# Fitting a nanobody to a bacterial DNA-binding protein

The surface covered by this nanobody spans several helices, the adjoining loops and the N-terminal stretch of its target, a DNA-binding protein from Pseudomonadota.

Target sequence: MDTEGFDPQKLHGAPPLMPWPKFAEWIGMGDEPIVVRTWLDRGYLPSQKVGKRTMVNVALLHQQLLEQEWTL

Starting nanobody: EVKLVESGGGLVQPGGSLRLSCAASGFTISIYAMGWYRQTPGKQRDLVADIDKSGNIVYGDSVKGRFTISRDNTKNTVYLQMNSLKPEDTAVYYCAALRLSRMLLFYWGQGTQVTVSS

Co-folded model of the target and the binder:
């Protein structure tokens, strides 16, 4: 699978927290869960624990991408 | 056009060594996290090594102490030195690049086959 980038508009309408496997499917990487898990383990994506589950903080990710656009 | 091109794969006997290279074009690796993953038929890609833009490295448990990732930003290339190779290391090895900035940028290479057998 090759990707040149992930359009932040694809996060529109997403829940503010997602279990990381659902996030992988949402961005089209459901067949590469080890890669997405590596991003989380390395701290490349905003995440937090809710109980025993690692959740992607989609609201923060979306806000970070929008703030970058505004500072251009 | 953005490309990652792996090279250096091949057939090697157990205990042998190989050095994989991943040459990037169309972007500058200095601000990317770079990694190597490997895949056997019917399985998902597993992490081999990841090196962030600051040079901090993580290895997959099965390769620690045997493999070394490095980056050369001046040659826009990432390397994987593979020592003490075992038949279990047989796989297609893929280079990957990731950057989070104004968008999530993620690229794969085409893969290079490594085969370890007598």
């Amino acid at each position: 699978m090759d990707t040149e980038g992930f359009d932040p508009q694809k996060l529109h309408g997403a829940p503010p927290l997602m279990p990381w496997p659902k996030f992988a499917e949402w961005i089209g990487m459901g067949d590469e869960p080890i890669v997405v898990r590596t991003w989380l383990d390395r701290g490349y994506l905003p995440s937090q624990k809710v109980g025993k589950r690692t959740m992607v903080n989609v609201a923060l990710l979306h806000q970070q991408l929008l703030e970058q656009e505004w500072t251009l | 056009e953005v490309k990652l091109v792996e090279s250096g794969g091949g057939l090697v006997q157990p205990g042998g060594s190989l050095r994989l290279s991943c040459a990037a074009s169309g972007f500058t690796i200095s601000i990317y996290a770079m990694g190597w993953y490997r895949q056997t038929p019917g399985k998902q890609r597993d992490l081999v090594a990841d090196i962030d833009k600051s040079g901090n490295i993580v290895y997959g448990d099965s390769v620690k102490g045997r493999f070394t990732i490095s980056r050369d930003n001046t040659k826009n290339t990432v390397y994987l030195q593979m020592n003490s190779l075992k038949p279990e290391d047989t796989a297609v090895y893929y280079c990957a690049a990731l950057r989070l900035s104004r968008m999530l940028l993620f690229y794969w290479g085409q893969g290079t086959q490594v085969t370890v057998s007598s």

At the outset, the binder's CDR1 and CDR2 loops sit at target R42 and Y44. CDR3 covers a hydrophobic area that includes target F6, W39, L61 and L65, while the framework rests against target E32, P33, V35 and T38.

All structures and binding outcomes here are computed predictions, not laboratory measurements. Each mutant alters the binder and is compared with the baseline, the best design up to that point.

## 1. N56S and L98F

If N56S and L98F are applied, predicted binding goes up. In CDR2, S56 keeps the backbone hydrogen bond to target R42. In CDR3, F98 lies against target W39 and Y44, as leucine did, while binder Y107 loses contact with target E4. A phenyl ring may suit those aromatic neighbors better, but neither mutation is tested alone. Both enter the baseline.

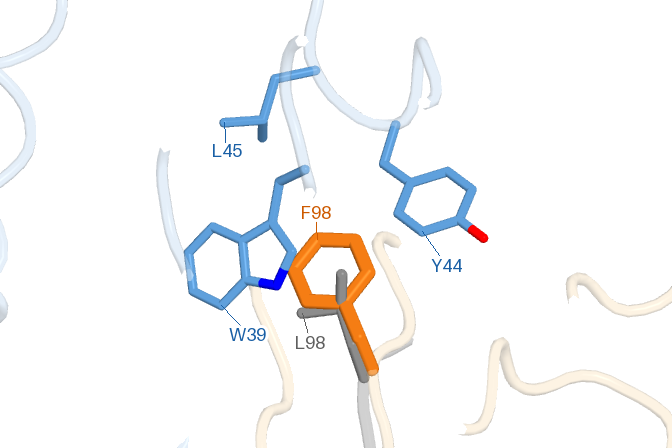
L98F beside target W39, Y44 and L45, with the old side chain gray, the new one orange and target residues blue. Each close-up shows one of several predicted models, with close polar atoms joined by dashes; the text follows the consensus of the predictions, so the two can differ.

## 2. M103R

Introducing M103R is predicted to raise binding. Methionine at this CDR3 position touches target G5, whereas arginine lies against target F6 and D7. Placing a positive charge near the acidic D7 plausibly explains the gain. R103 is carried forward.

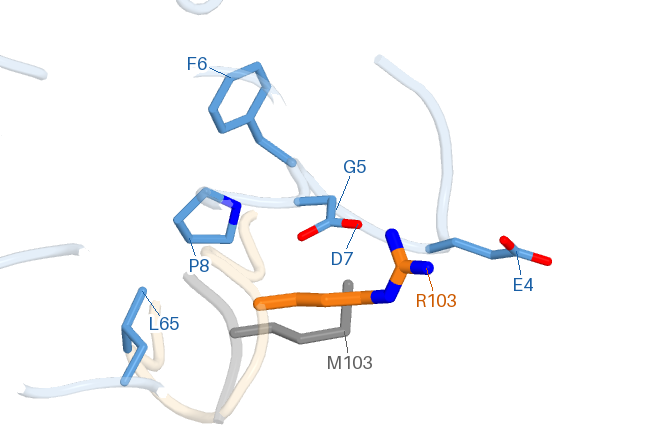
M103R with target residues E4 through P8 and L65.

## 3. A33W

A33W is evaluated for its effect on binding, and the prediction is strongly unfavorable. The small CDR1 alanine sits against target Y44; with tryptophan there, the binder cannot be placed reliably. The bulky indole probably lacks room. The baseline keeps A33.

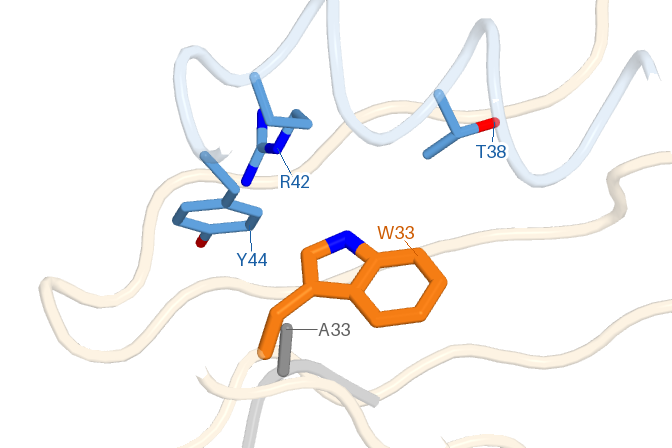
A33W near target T38, R42 and Y44.

## 4. D50E, L100M and R102K

Three mutations are made: D50E, L100M and R102K. The predicted outcome is a steep decline in binding. In the baseline, CDR2 residue D50 forms a salt bridge with target R42 and a hydrogen bond to target Y44. In CDR3, L100 meets target L45, L61 and L65, while R102 only grazes the surface. The mutant yields no dependable complex, leaving the cause unresolved, and is discarded.

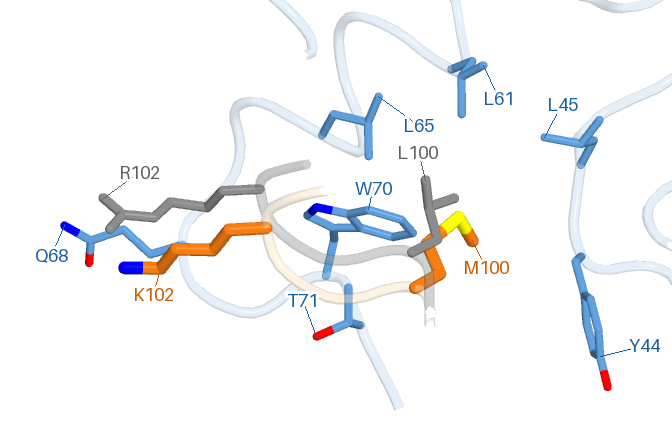
L100M and R102K with target residues including L45, L61, L65 and Q68.

## 5. D50N and Y107A

If D50N and Y107A are applied, modelled binding falls sharply. Asparagine resembles aspartate in shape but lacks the charge that pairs with target R42. Alanine removes the CDR3 ring resting on target T3. Either loss could explain why no convincing bound arrangement emerges. The baseline stands.

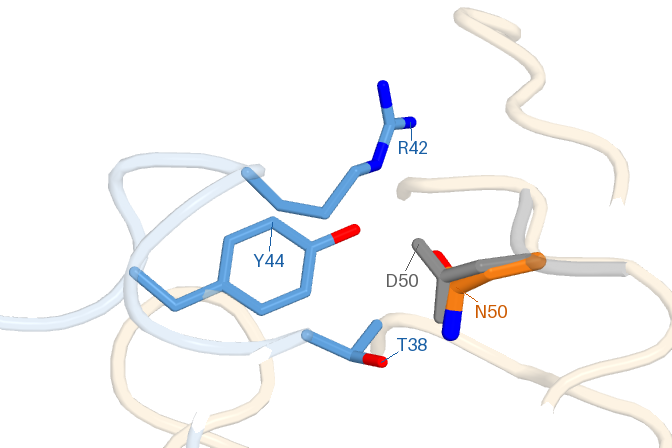
D50N laid onto the baseline pose, with target T38, R42 and Y44.

## 6. D50M and F106L

Introducing D50M and F106L is expected to lower binding greatly. Methionine cannot make the salt bridge to target R42, and leucine offers less surface than the CDR3 phenylalanine that covers target M29, V35 and W39. The mutant's placement is uncertain, and the two effects cannot be separated. Neither mutation is kept.

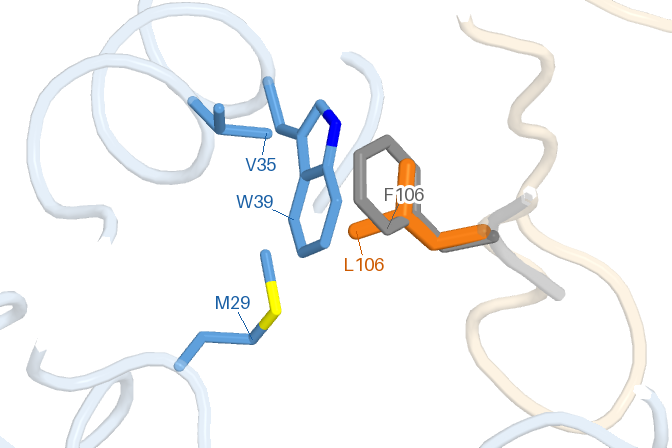
F106L superimposed on the baseline pose, with target M29, V35 and W39.

## 7. A33K and S56E

A33K and S56E are evaluated together, and the computed verdict is strongly unfavorable. The original residues contact target Y44 and R42, respectively; their replacements have no trustworthy modelled contacts. Lysine, like tryptophan, is much larger than alanine, which again suggests crowding at binder position 33, although S56E may contribute. Both are dropped.

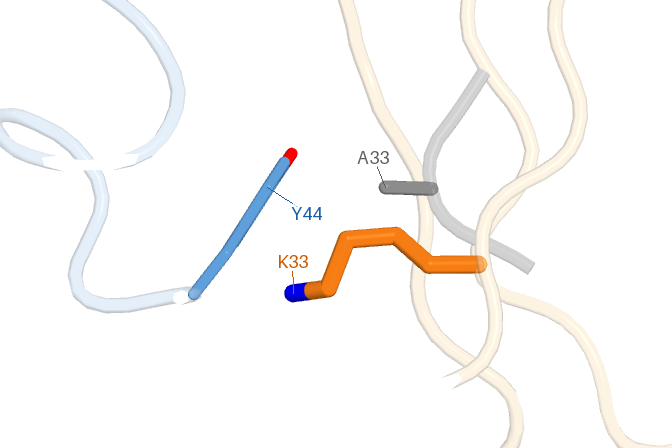
A33K beside target Y44.

## 8. S56D, F98W and S101L

The binder receives S56D, F98W and S101L, and the predicted result is a large decline. Baseline S56 bonds through the backbone to target R42, F98 meets target W39 and Y44, and S101 in CDR3 brushes target L65. Tryptophan might overfill the aromatic site, but with three mutations and no reliable structure this is conjecture. The baseline is unchanged.

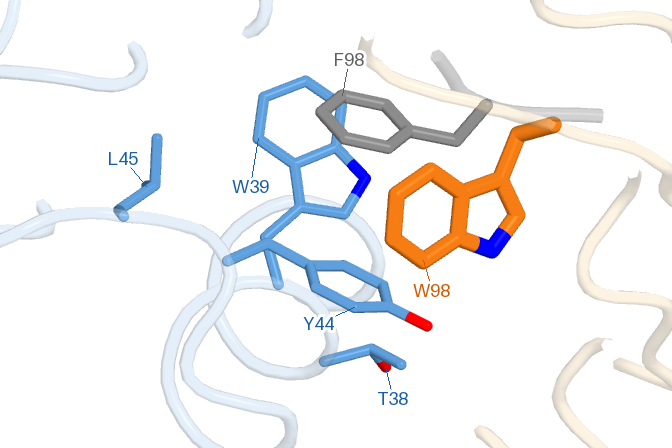
F98W among target T38, W39, Y44 and L45.

## 9. D50S and V58S

If D50S and V58S are applied, predicted binding drops steeply. Both original CDR2 residues engage target R42, D50 through charge and V58 through nonpolar contact. Two serines would probably leave that arginine poorly supported, and the binder finds no well-defined position. The mutant is set aside.

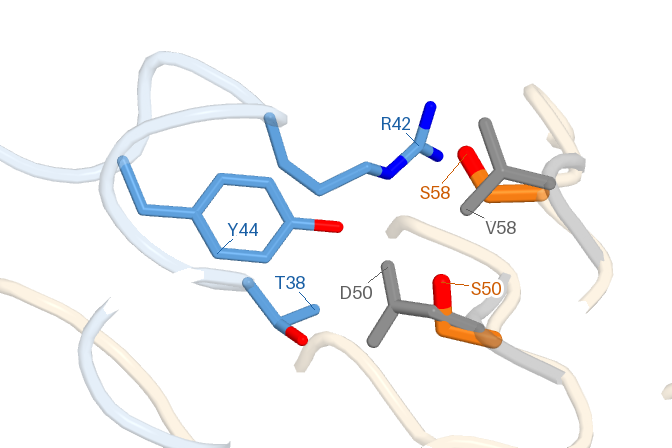
D50S and V58S laid onto the baseline pose, with target T38, R42 and Y44.

## 10. D50W, R102K and R103T

Introducing D50W, R102K and R103T greatly lowers computed binding. Tryptophan puts neutral bulk where aspartate pairs with target R42, and threonine shortens the side chain that reaches target F6 and D7. R102K conserves charge at a marginal contact. No credible complex is available to distinguish these effects, and none of the mutations is retained.

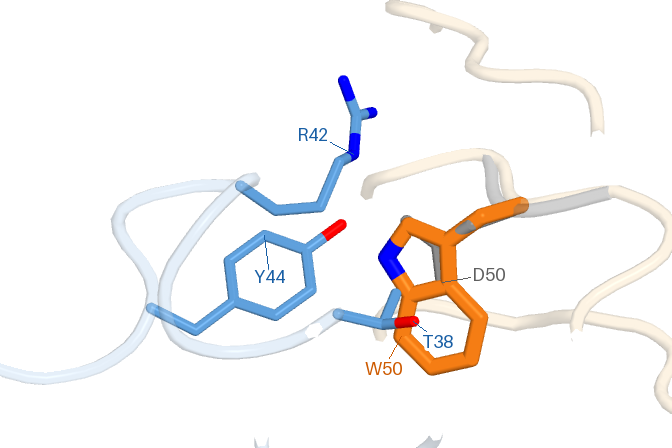
D50W overlaid on the baseline pose, with target T38, R42 and Y44.

## 11. I57P, V58Y and L104I

I57P, V58Y and L104I are evaluated for binding, and the prediction is favorable. In CDR2, P57 only skims target R42, as isoleucine did. Y58 maintains contact with that arginine and adds a hydrogen bond to target D41, which a valine side chain cannot make.

In CDR3, I104 preserves both the backbone-to-backbone hydrogen bond with target F6 and the contact with W39, and now also nestles against target F6 and L65. Elsewhere, binder Y37 reaches target I34, and binder R103 bonds to the backbone of target E4. The added polar bonds and fuller hydrophobic packing may both help, though no single mutation can be credited. All three join the baseline.

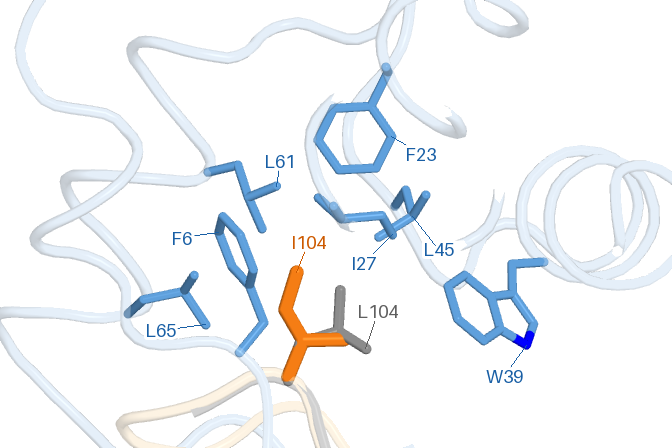
L104I with target residues including F6, W39, L61 and L65.

## 12. D52V and L100Q

Two mutations are made, D52V and L100Q, and the expected outcome is a decline in binding. In CDR2, valine gives up the salt bridge to target R42 and the contact with Y44. Q100 gains a hydrogen bond to target Q64 and still touches L65, but loses target L45 and L61. Binder D50 also stops packing against target T38 and Y44, and framework contacts shift. The new interactions apparently do not repay the losses, so the baseline stays.

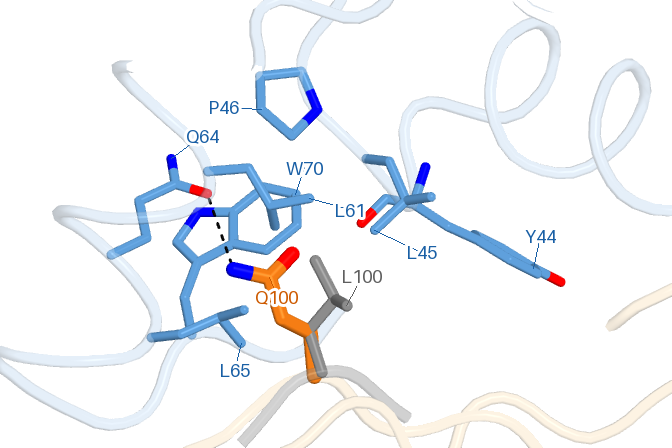
L100Q with target residues including L45, L61, Q64 and L65.

## 13. K53E, Y58V and R99L

If K53E, Y58V and R99L are applied, predicted binding goes down. K53 in CDR2 and R99 in CDR3 lightly touch the target's C-terminal tail, while their replacements make no lasting contact. V58 still meets target R42 but lacks the bond to D41. Binder R102 gains target L72, but R103 loses a salt bridge to target D7 and I104 loses target L65. The missing polar bonds may matter, although the mutations are not isolated. None is kept.

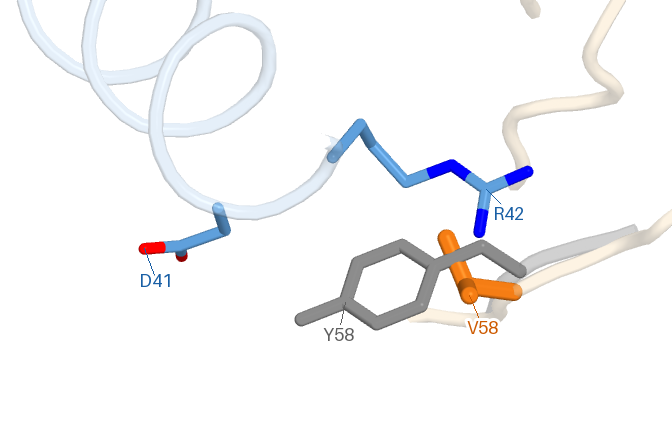
Y58V beside target D41 and R42.

## 14. L105Y

Introducing L105Y is predicted to lower binding. This CDR3 leucine makes only glancing contact with target T3, E4 and G5, whereas tyrosine settles against E4 and G5. Binder R103 and F106 also gain N-terminal contacts, but L100 loses target L45 and I104 loses target L65. The loop may be trading valuable hydrophobic packing for less useful contacts at the edge. L105 is retained.

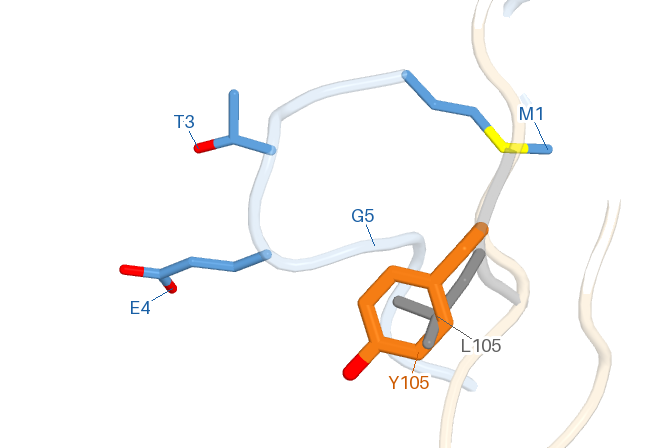
L105Y near target M1, T3, E4 and G5.

## 15. D50S

D50S is evaluated alone, and the computed effect on binding is strongly unfavorable. Serine is shorter than aspartate and uncharged, so it is unlikely to hold target R42 and Y44 together. No reliable complex forms in the model. This mutation could therefore account for mutant 9, although the baseline has since changed. D50 stays.

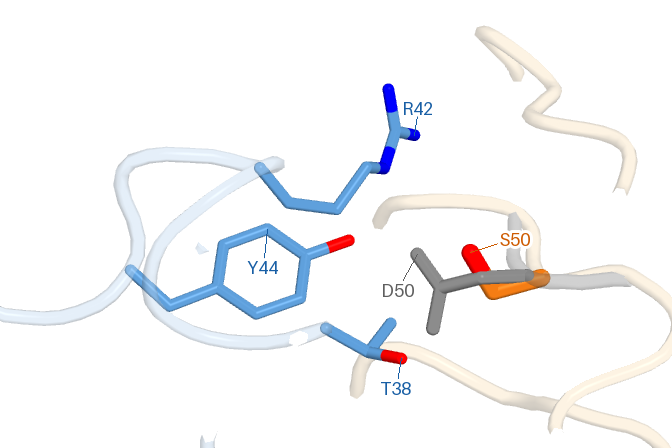
D50S placed on the baseline pose, with target T38, R42 and Y44.

## 16. D50W

A single mutation, D50W, is made, and the predicted outcome is a severe decline. The carboxylate serving target R42 and Y44 disappears, and the binder's placement again becomes uncertain. Since small and large replacements both fare badly, the polar bonds appear important. Mutant 4, with glutamate, suggests that reach matters as well as charge, though it carries other mutations. The baseline holds.

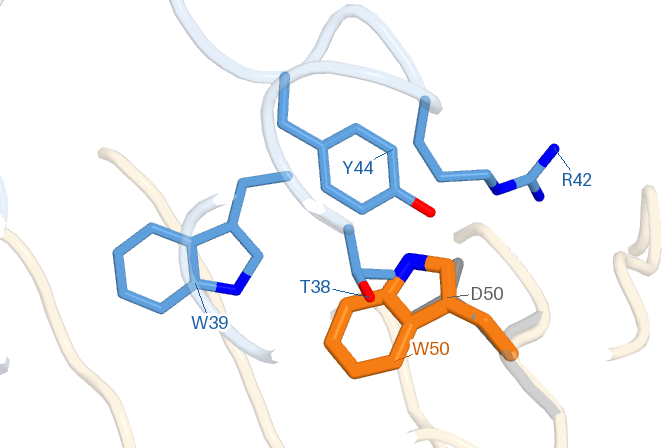
D50W laid onto the baseline pose, with target T38, W39, R42 and Y44.

## 17. Y58G

If Y58G is applied, modelled binding falls sharply. Glycine loses the hydrogen bond to target D41 and scarcely reaches R42. The drop exceeds that of mutant 13, where valine still covers the arginine, suggesting that packing matters alongside the hydrogen bond. Extra backbone flexibility may also contribute. Y58 is retained.

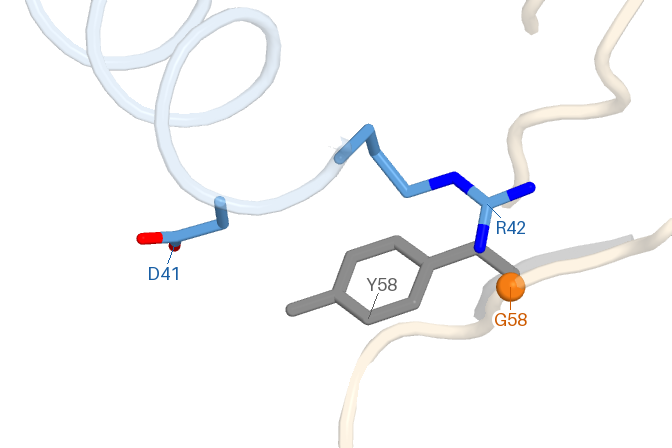
Y58G beside target D41 and R42.

## What this target wants from a binder

The best design is mutant 11, which carries N56S, I57P, V58Y, L98F, M103R and L104I. Its predicted binding is far better than that of the starting nanobody, with moderate confidence in the modelled interface.

Final sequence: EVKLVESGGGLVQPGGSLRLSCAASGFTISIYAMGWYRQTPGKQRDLVADIDKSGSPYYGDSVKGRFTISRDNTKNTVYLQMNSLKPEDTAVYYCAAFRLSRRILFYWGQGTQVTVSS

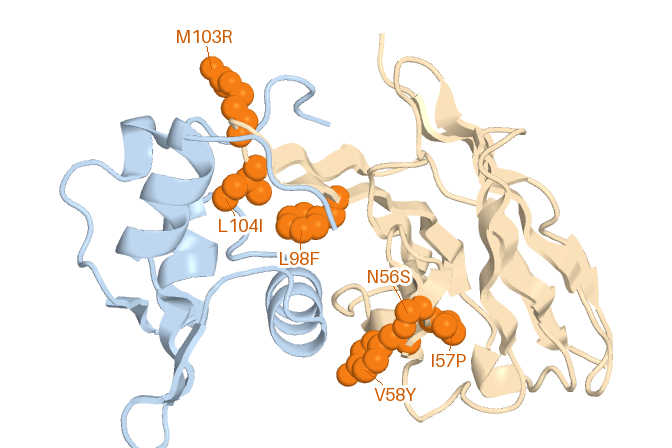
The final complex, with the target pale blue, the binder pale orange and side chains that differ from the start as orange spheres.

The predictions favor a close polar fit around target R42 and Y44. Aspartate at binder position 50 has the clearest support, with D52 supplying another salt bridge. Nearby, they favor a small residue at binder position 33 and a tyrosine at 58 that covers target R42 while bonding to D41.

In CDR3, the favored design uses hydrophobic F98, L100, I104 and F106 to cover the area around target F6, W39 and L65, although none of these positions is varied alone. Arginine at binder position 103, beside target D7, improves predicted binding by itself.

The predictions argue against replacing binder D50, enlarging A33 or removing the side chain at 58. They also disfavor tyrosine at 105 and, more tentatively, glutamine at 100, where new contacts come at the expense of packing against the target's leucines.